The surface this nanobody covers is made of three stretches of its target, each a short piece of helix running into a loop. One lies early in the chain, one past the middle and one near the C-terminus. The target is a SWIM-type domain-containing protein from Thermoprotei, possibly just one domain of it. Every structure and every change in binding described here comes from prediction, not from measurement.

Target sequence: MSGSSPEDECSDISEGLGEKSREKAKKAAKEGRVVLVYKEPEIAFFLGSDGDYLVVPYTYCSCKDFSLNVIARKRRKACYHMLSYCLSKSMGTLVEHQVRDRVELTSFVRETLLGGRAEGLRKLINITESSRKGEK

Starting nanobody: QVQLQESGGGLVQAGGSLRLSCAASGSISSILRMGWYRQAPGKEREFVAAIYRGGMTDYADSVKGRFTISRDNAKNTVYLQMNSLKPEDTAVYYCAVTLIARSTPAYWGQGTQVTVSS

Modelled complex:
Amino acid sequence: MSGSSPEDECSDISEGLGEKSREKAKKAAKEGRVVLVYKEPEIAFFLGSDGDYLVVPYTYCSCKDFSLNVIARKRRKACYHMLSYCLSKSMGTLVEHQVRDRVELTSFVRETLLGGRAEGLRKLINITESSRKGEK
Amino acid sequence: QVQLQESGGGLVQAGGSLRLSCAASGSISSILRMGWYRQAPGKEREFVAAIYRGGMTDYADSVKGRFTISRDNAKNTVYLQMNSLKPEDTAVYYCAVTLIARSTPAYWGQGTQVTVSS
């Protein structure tokens, strides 16, 4: 028996992330914003309110924070989107939607990297935009 | 669109048990979380329990240890096993669905009455 919390299980990759970023990651994980679409290797998407990001767990995120603060400046081990992946997996909130083939995967990647949103994926799981008017 | 069919409510004596069921149909691929809220006369609707798509469960403090939420994925149905019922558990119980990327429920059942007599 371990009693480890999701935060404890993800503490290694959360190094260097501030409290606000950790709270954002936890909220996103609870909202199911991380969608795993391919398993070998694991490839996921973070579905944000202002844009979507490709996440290769523990390796890469297409967001600017990853390129600037993880790769270029080495201020932290991961962006909060990557932390969200870890938390989603630990909490049991990870959404899994296996792509049918490599063509479909490639289309989601292209849409995300070139257009900023994984439109095809969002349609398949029937996601609407996050509400700007708050909760109902 | 998601449609919810609740069942299992009724009258039971204090200390007894009931099991509520909620079956989801329609656009079920977008469901993140299914759960139960309740509303007693003159009170606000309050959270009871929820189960996430990935298996995580969450409970209100007032029901922990007495209520258990579970899911049958093949039937897209969640169950609320309510044991050691008390008169204060008397309420209309509503099944609720929260969609991916949302924080609050988007769909609600019609409600089923649970009455616990002393």

Residues are numbered sequentially along each chain, without an antibody numbering scheme. Mutations are always in the nanobody, and each design is built on, and compared with, the best so far: the current lead.

The first design combines Ser30Asn in CDR1 with Ala101Trp in CDR3. Ser30 rests against the target's Asn126, while Ala101 hydrogen-bonds through its backbone to the target's Glu31 and Arg33. The pair is inferior by the score. Trp101 reaches the target's Leu47, Arg122 and Ile127 but loses the bond to Arg33, and Asn30 only grazes the surface. Extra contact evidently guarantees nothing, though either mutation could be responsible.

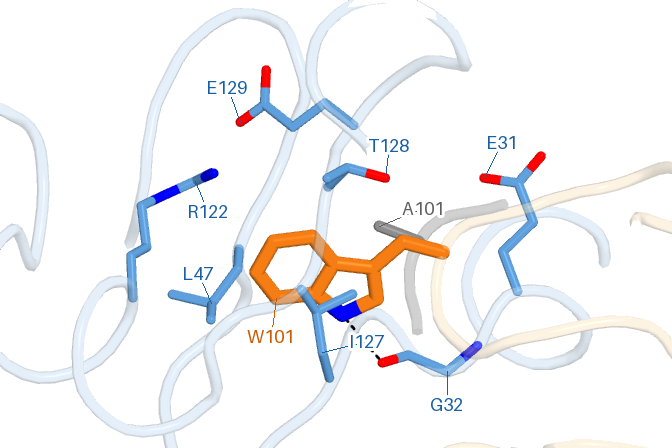
Ala101Trp near target Glu31, Leu47, Arg122 and Ile127, with the old side chain gray, the new one orange and target residues blue. Only one of the repeated predictions is pictured each time, with dashes for its possible hydrogen bonds; the description keeps to bonds found in a majority of the models.

Next come Leu32Val and Arg53Gly. CDR1's Leu32 lies against the target's Glu31 and Gly32, and CDR2's Arg53 brushes its Val95 and Glu96. By the score this is a tie, so the lead stands. The nanobody shifts, Val32 touches only Gly32, and contacts gained and lost elsewhere may cancel out.

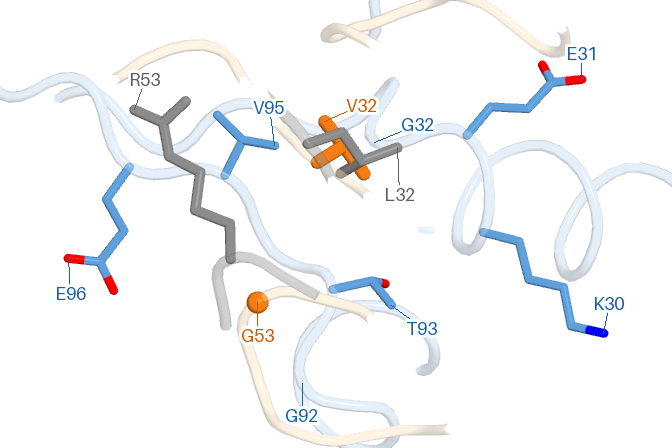
Leu32Val and Arg53Gly with target Glu31, Gly32, Gly92 and Val95.

Thr98Glu and Thr104Asp put two acids into CDR3. Thr98 has no lasting target contact, and Thr104 just reaches the target's Glu135. The design scores as inferior. Neither acid finds a partner, and Ser30 loses its contact. Repulsion from Glu135 is possible, but the contacts settle little.

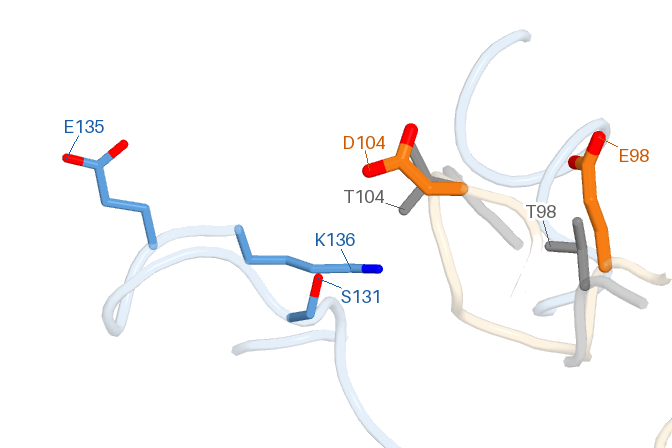
Thr104Asp and Thr98Glu with target Ser131, Glu135 and Lys136.

Arg102Lys changes a CDR3 residue that hydrogen-bonds to the target's Thr128 and leans on its Ser130. The score is essentially unchanged. Lysine makes only glancing contacts, which suggests that arginine's hydrogen bond is worth little.

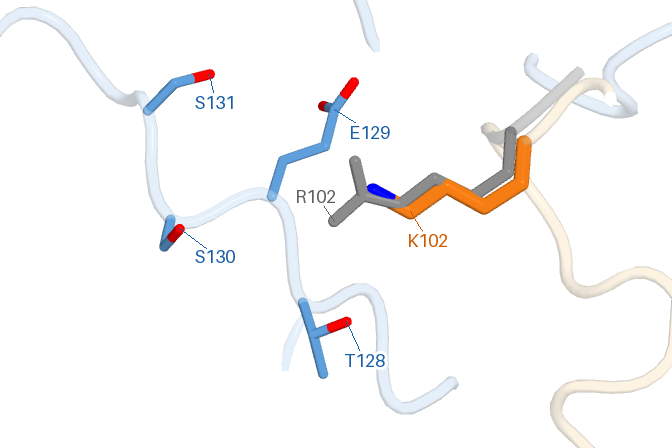
Arg102Lys beside target Thr128, Glu129 and Ser130.

Arg102Ile replaces the same arginine, and its contacts with Thr128 and Ser130, with a branched hydrocarbon. This one is inferior by the score. Ile102 scarcely meets the target's Glu31 and Arg132, and the polar surface here probably prefers a side chain able to hydrogen-bond.

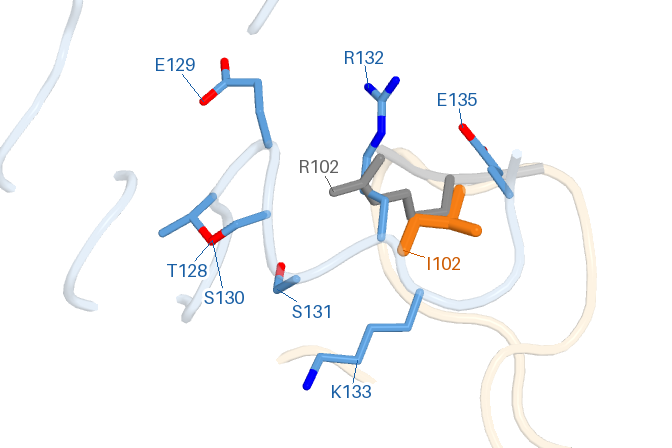
Arg102Ile along the target stretch from Thr128 to Lys133.

Asp58Glu lengthens a CDR2 acid that has no steady contact with the target. The design is superior by the score and becomes the current lead. Glu58 forms a salt bridge with the target's Lys30, so one extra methylene seems to bring the charge within reach.

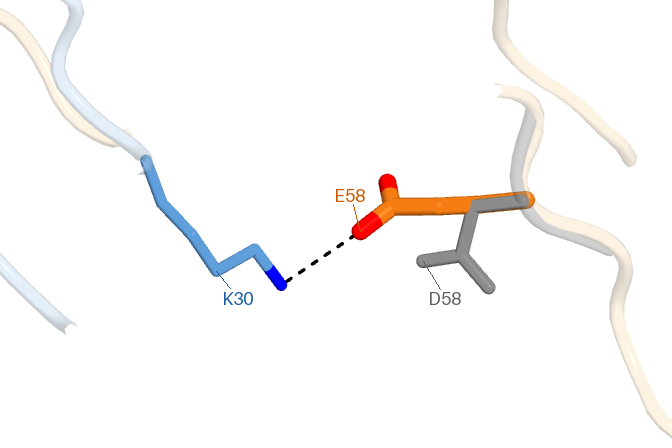
Asp58Glu and target Lys30.

In this lead, CDR2's Tyr52 packs against the target's Lys30 and Thr93. Tyr52Glu exchanges its ring for another acid. The result is far inferior by the score, and the nanobody can no longer be placed with confidence. A charge complementary to Lys30 apparently cannot replace the ring's packing.

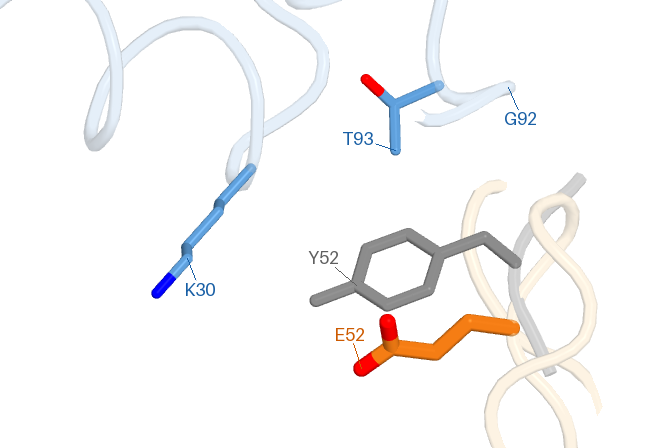
Tyr52Glu with target Lys30, Gly92 and Thr93.

Tyr52Arg puts the opposite charge in place of that ring between Lys30 and Thr93. It too scores as far inferior, with no reliable binding arrangement. Since both charges fare badly, losing the aromatic surface is the likelier common cause.

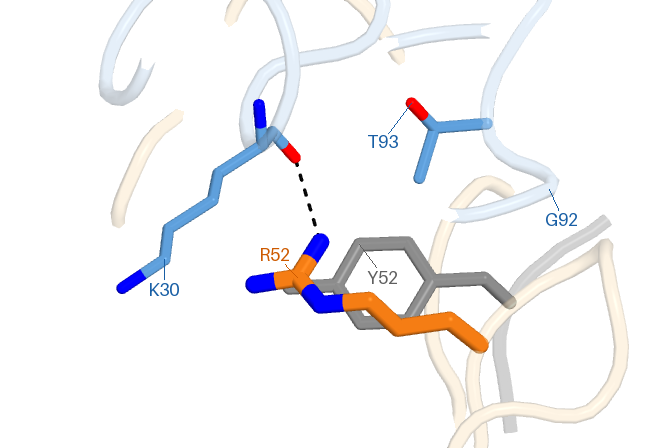
Tyr52Arg with target Lys30, Gly92 and Thr93.

Leu32Asn and Arg102His arrive together. Leu32 sits on the target's Glu31 and Gly32, while Arg102 by now only skims Glu31 and the Thr128 to Ser130 stretch. The score rates the pair superior, and both are carried forward. Asn32 hydrogen-bonds to the backbone of the target's Lys30 and Glu31. His102 bonds to the backbone of Thr128 and lies along Thr128, Glu129 and Ser130. Both plausibly satisfy exposed backbone groups, but their shares of the gain cannot be separated.

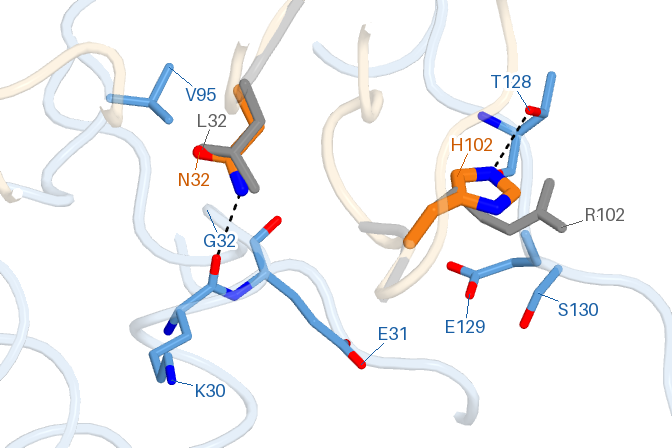
Leu32Asn and Arg102His with target Lys30, Glu31 and Thr128 to Ser130.

Asn32Tyr with Tyr52Asn swaps two residue types, changing both the asparagine bonded to the target's backbone and the ring on its Lys30 and Thr93. By the score, the swap is far inferior. No trustworthy pose emerges. Losing the ring at 52 could be enough to explain this, so Tyr32 cannot be judged separately.

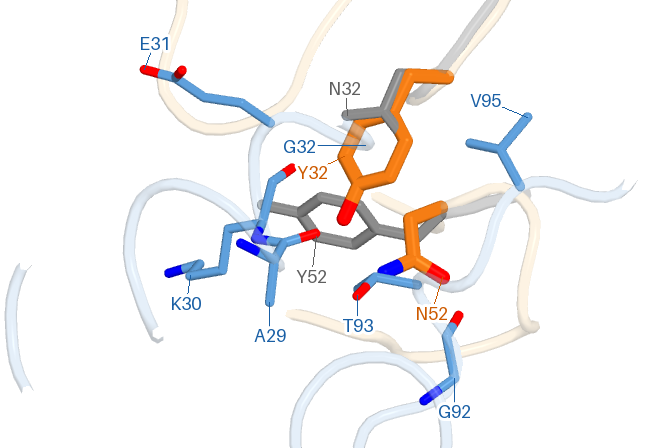
Asn32Tyr and Tyr52Asn, laid onto the earlier design's pose, with target Lys30, Glu31 and Thr93.

The next design carries Ser30Pro and Ala101Gln. Ser30 lightly touches the target's Ile125 and Asn126, and Ala101 bonds to its Glu31 and Arg33 while packing on Ile127. The outcome is inferior by the score. Both new residues keep those contacts, but Asn32 loses its bond to Glu31 and His102 its packing on Thr128. A stiffer CDR1 or a bulkier residue 101 may be disturbing these neighbors.

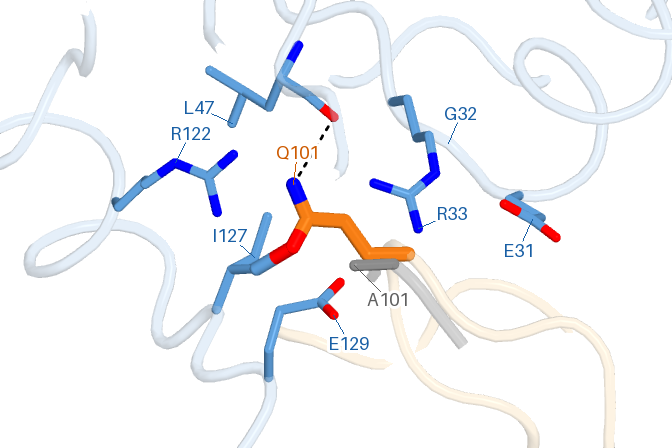
Ala101Gln with target Glu31, Arg33 and Ile127.

Tyr52Asn returns, now with Ile100Val. Tyr52 covers the target's Lys30 and Thr93, and CDR3's Ile100 sits on a hydrophobic patch formed by its Val95, Ile125 and Ile127. The score puts this design far below the lead. Asn52 hydrogen-bonds to the Lys30 backbone, but the ring's packing and the Glu58 salt bridge are gone, and Val100 no longer reaches Ile127. The missing ring is a likely cause, and the shorter valine may add to it.

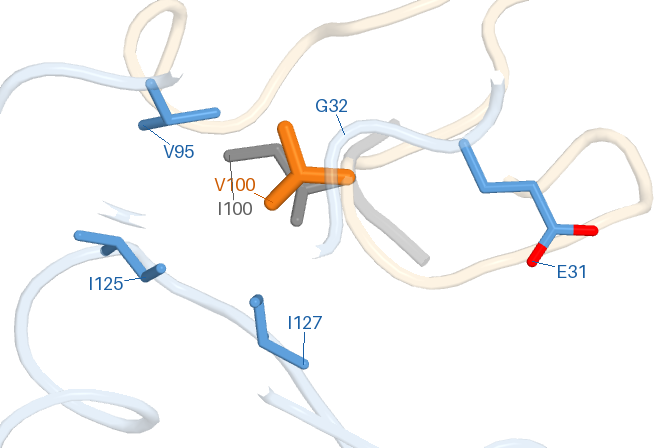
Ile100Val with target Val95, Ile125 and Ile127.

Glu58Lys reverses the charge that pairs with the target's Lys30. This proves far inferior by the score. Two positive groups now lie close together, and Asn32 loses its bond to Glu31. With aspartate out of reach, glutamate favored and lysine penalized, position 58 appears to depend on both charge and length.

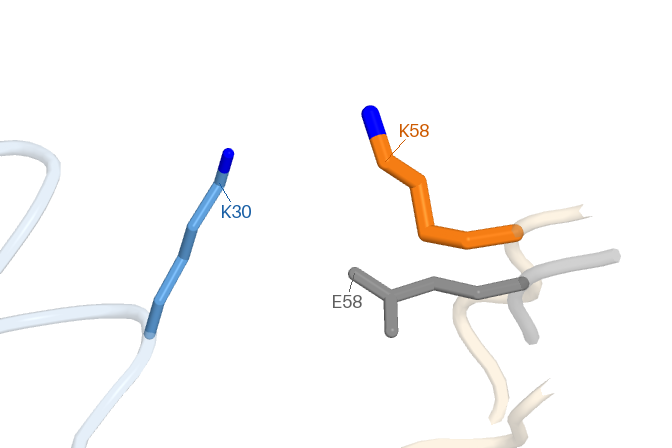
Glu58Lys and target Lys30.

Asn32Trp puts a large ring where asparagine bonds to the backbone of the target's Lys30 and Glu31. The score comes out about level, and Asn32 stays. Tryptophan keeps both bonds and adds packing on the target's Glu31, Gly32, Thr93 and Val95. However, the nanobody shifts, and Met56 and His102 lose packing, which may offset the gains.

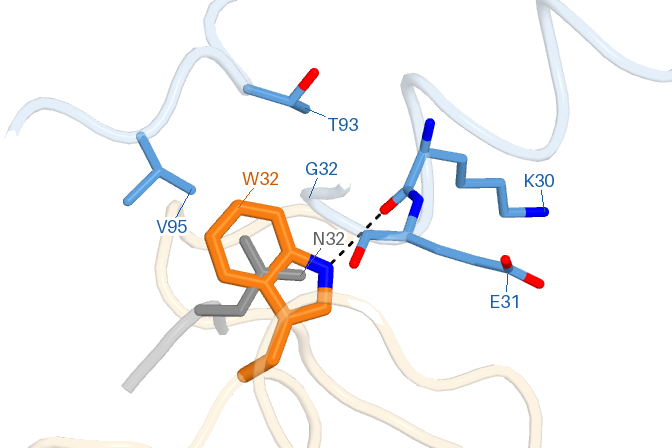
Asn32Trp with target Lys30, Glu31, Gly32, Thr93 and Val95.

Gly55Arg is paired with Leu99Met. CDR2's Gly55 makes a backbone-to-backbone hydrogen bond with the target's Gly92, and CDR3's Leu99 is in slight contact with its Glu31. Together they are inferior by the score. Arg55 keeps the bond, Met99 has no steady contact, and His102 slips off Thr128. The CDR2 turn may prefer glycine's flexibility, but these small changes offer no clear explanation.

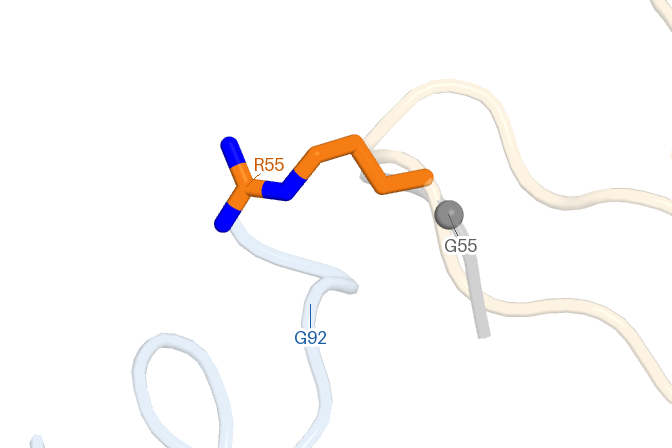
Gly55Arg beside target Gly92.

Tyr52Gln offers a neutral, polar replacement for the ring on the target's Lys30 and Thr93. It is far inferior by the score, and the predicted pose is again uncertain. Unwanted charge therefore seems insufficient to explain the losses at this position.

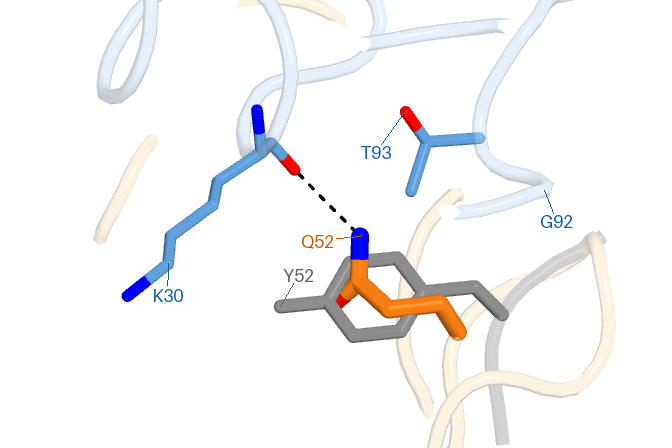
Tyr52Gln with target Lys30, Gly92 and Thr93.

Ser30Trp enlarges the residue that grazes the target's Ile125 and Asn126. The score hardly moves, and serine is retained. Trp30 packs on the target's Val95, His97 and Ile125, but Asn32, Met56 and His102 each lose a contact. The bulk seems to trade one set of interactions for another.

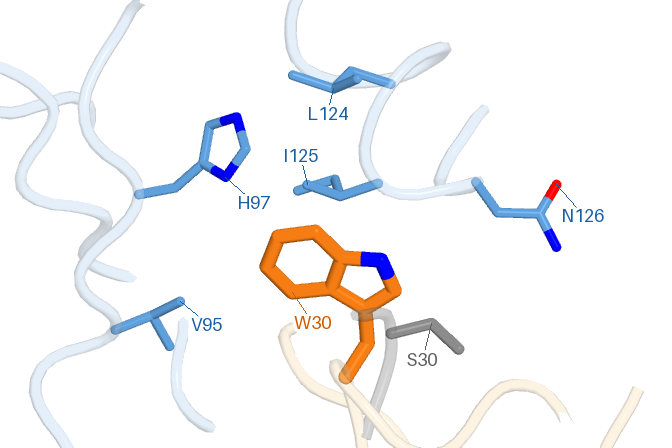
Ser30Trp with target Val95, His97 and Ile125.

Arg33Asn is combined with Tyr52Trp. The nanobody's Arg33, in CDR1, has no stable target contact, while Tyr52 lies on the target's Lys30 and Thr93. This design is superior by the score and takes the lead. Trp52 preserves that packing and adds a hydrogen bond to the Lys30 backbone, and Asn32 now also packs on Glu31. An indole offers both a flat face and a hydrogen-bond donor, making it a plausible source of the gain. Asn33 makes no steady contact, though an indirect contribution cannot be excluded.

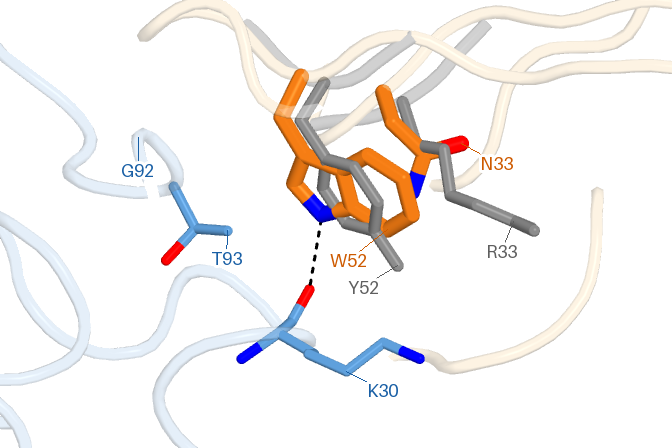
Tyr52Trp and Arg33Asn with target Lys30, Gly92 and Thr93.

That design is the best overall, carrying Leu32Asn, Arg33Asn, Tyr52Trp, Asp58Glu and Arg102His. It is far superior to the starting nanobody by the score, and its interface is predicted with confidence.

Final nanobody: QVQLQESGGGLVQAGGSLRLSCAASGSISSINNMGWYRQAPGKEREFVAAIWRGGMTEYADSVKGRFTISRDNAKNTVYLQMNSLKPEDTAVYYCAVTLIAHSTPAYWGQGTQVTVSS

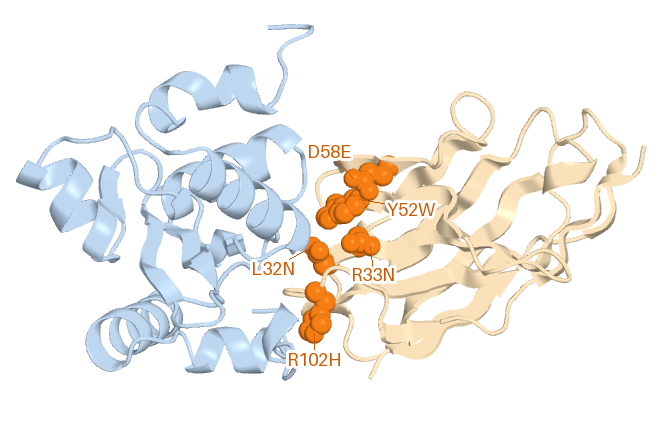
The final complex, with the target pale blue, the nanobody pale orange and side chains that differ from the start as orange spheres.

The predictions favor a binder that surrounds the target's Lys30. That means an aromatic residue at 52, tryptophan in the best design, to pack on Lys30 and Thr93, and glutamate at 58 to reach the lysine's charge. A hydrogen-bond donor at 32, asparagine or tryptophan, suits the backbone of Lys30 and Glu31.

Around this core, the best model uses Gly54, Gly55 and Met56 to bond with the backbone of the target's Gly92, and Ile100 to cover its Val95, Ile125 and Ile127. A small Ala101 lies against the target's Glu31 and Arg33, and a polar residue at 102, here histidine, meets its Thr128.

Above all, the predictions argue against a non-aromatic residue at 52 or a positive charge at 58. They also disfavor isoleucine at 102 and, less certainly, larger residues at 101 and unpaired acids in CDR3. Extra bulk at 30 or 32 adds contacts but brings no predicted gain in binding.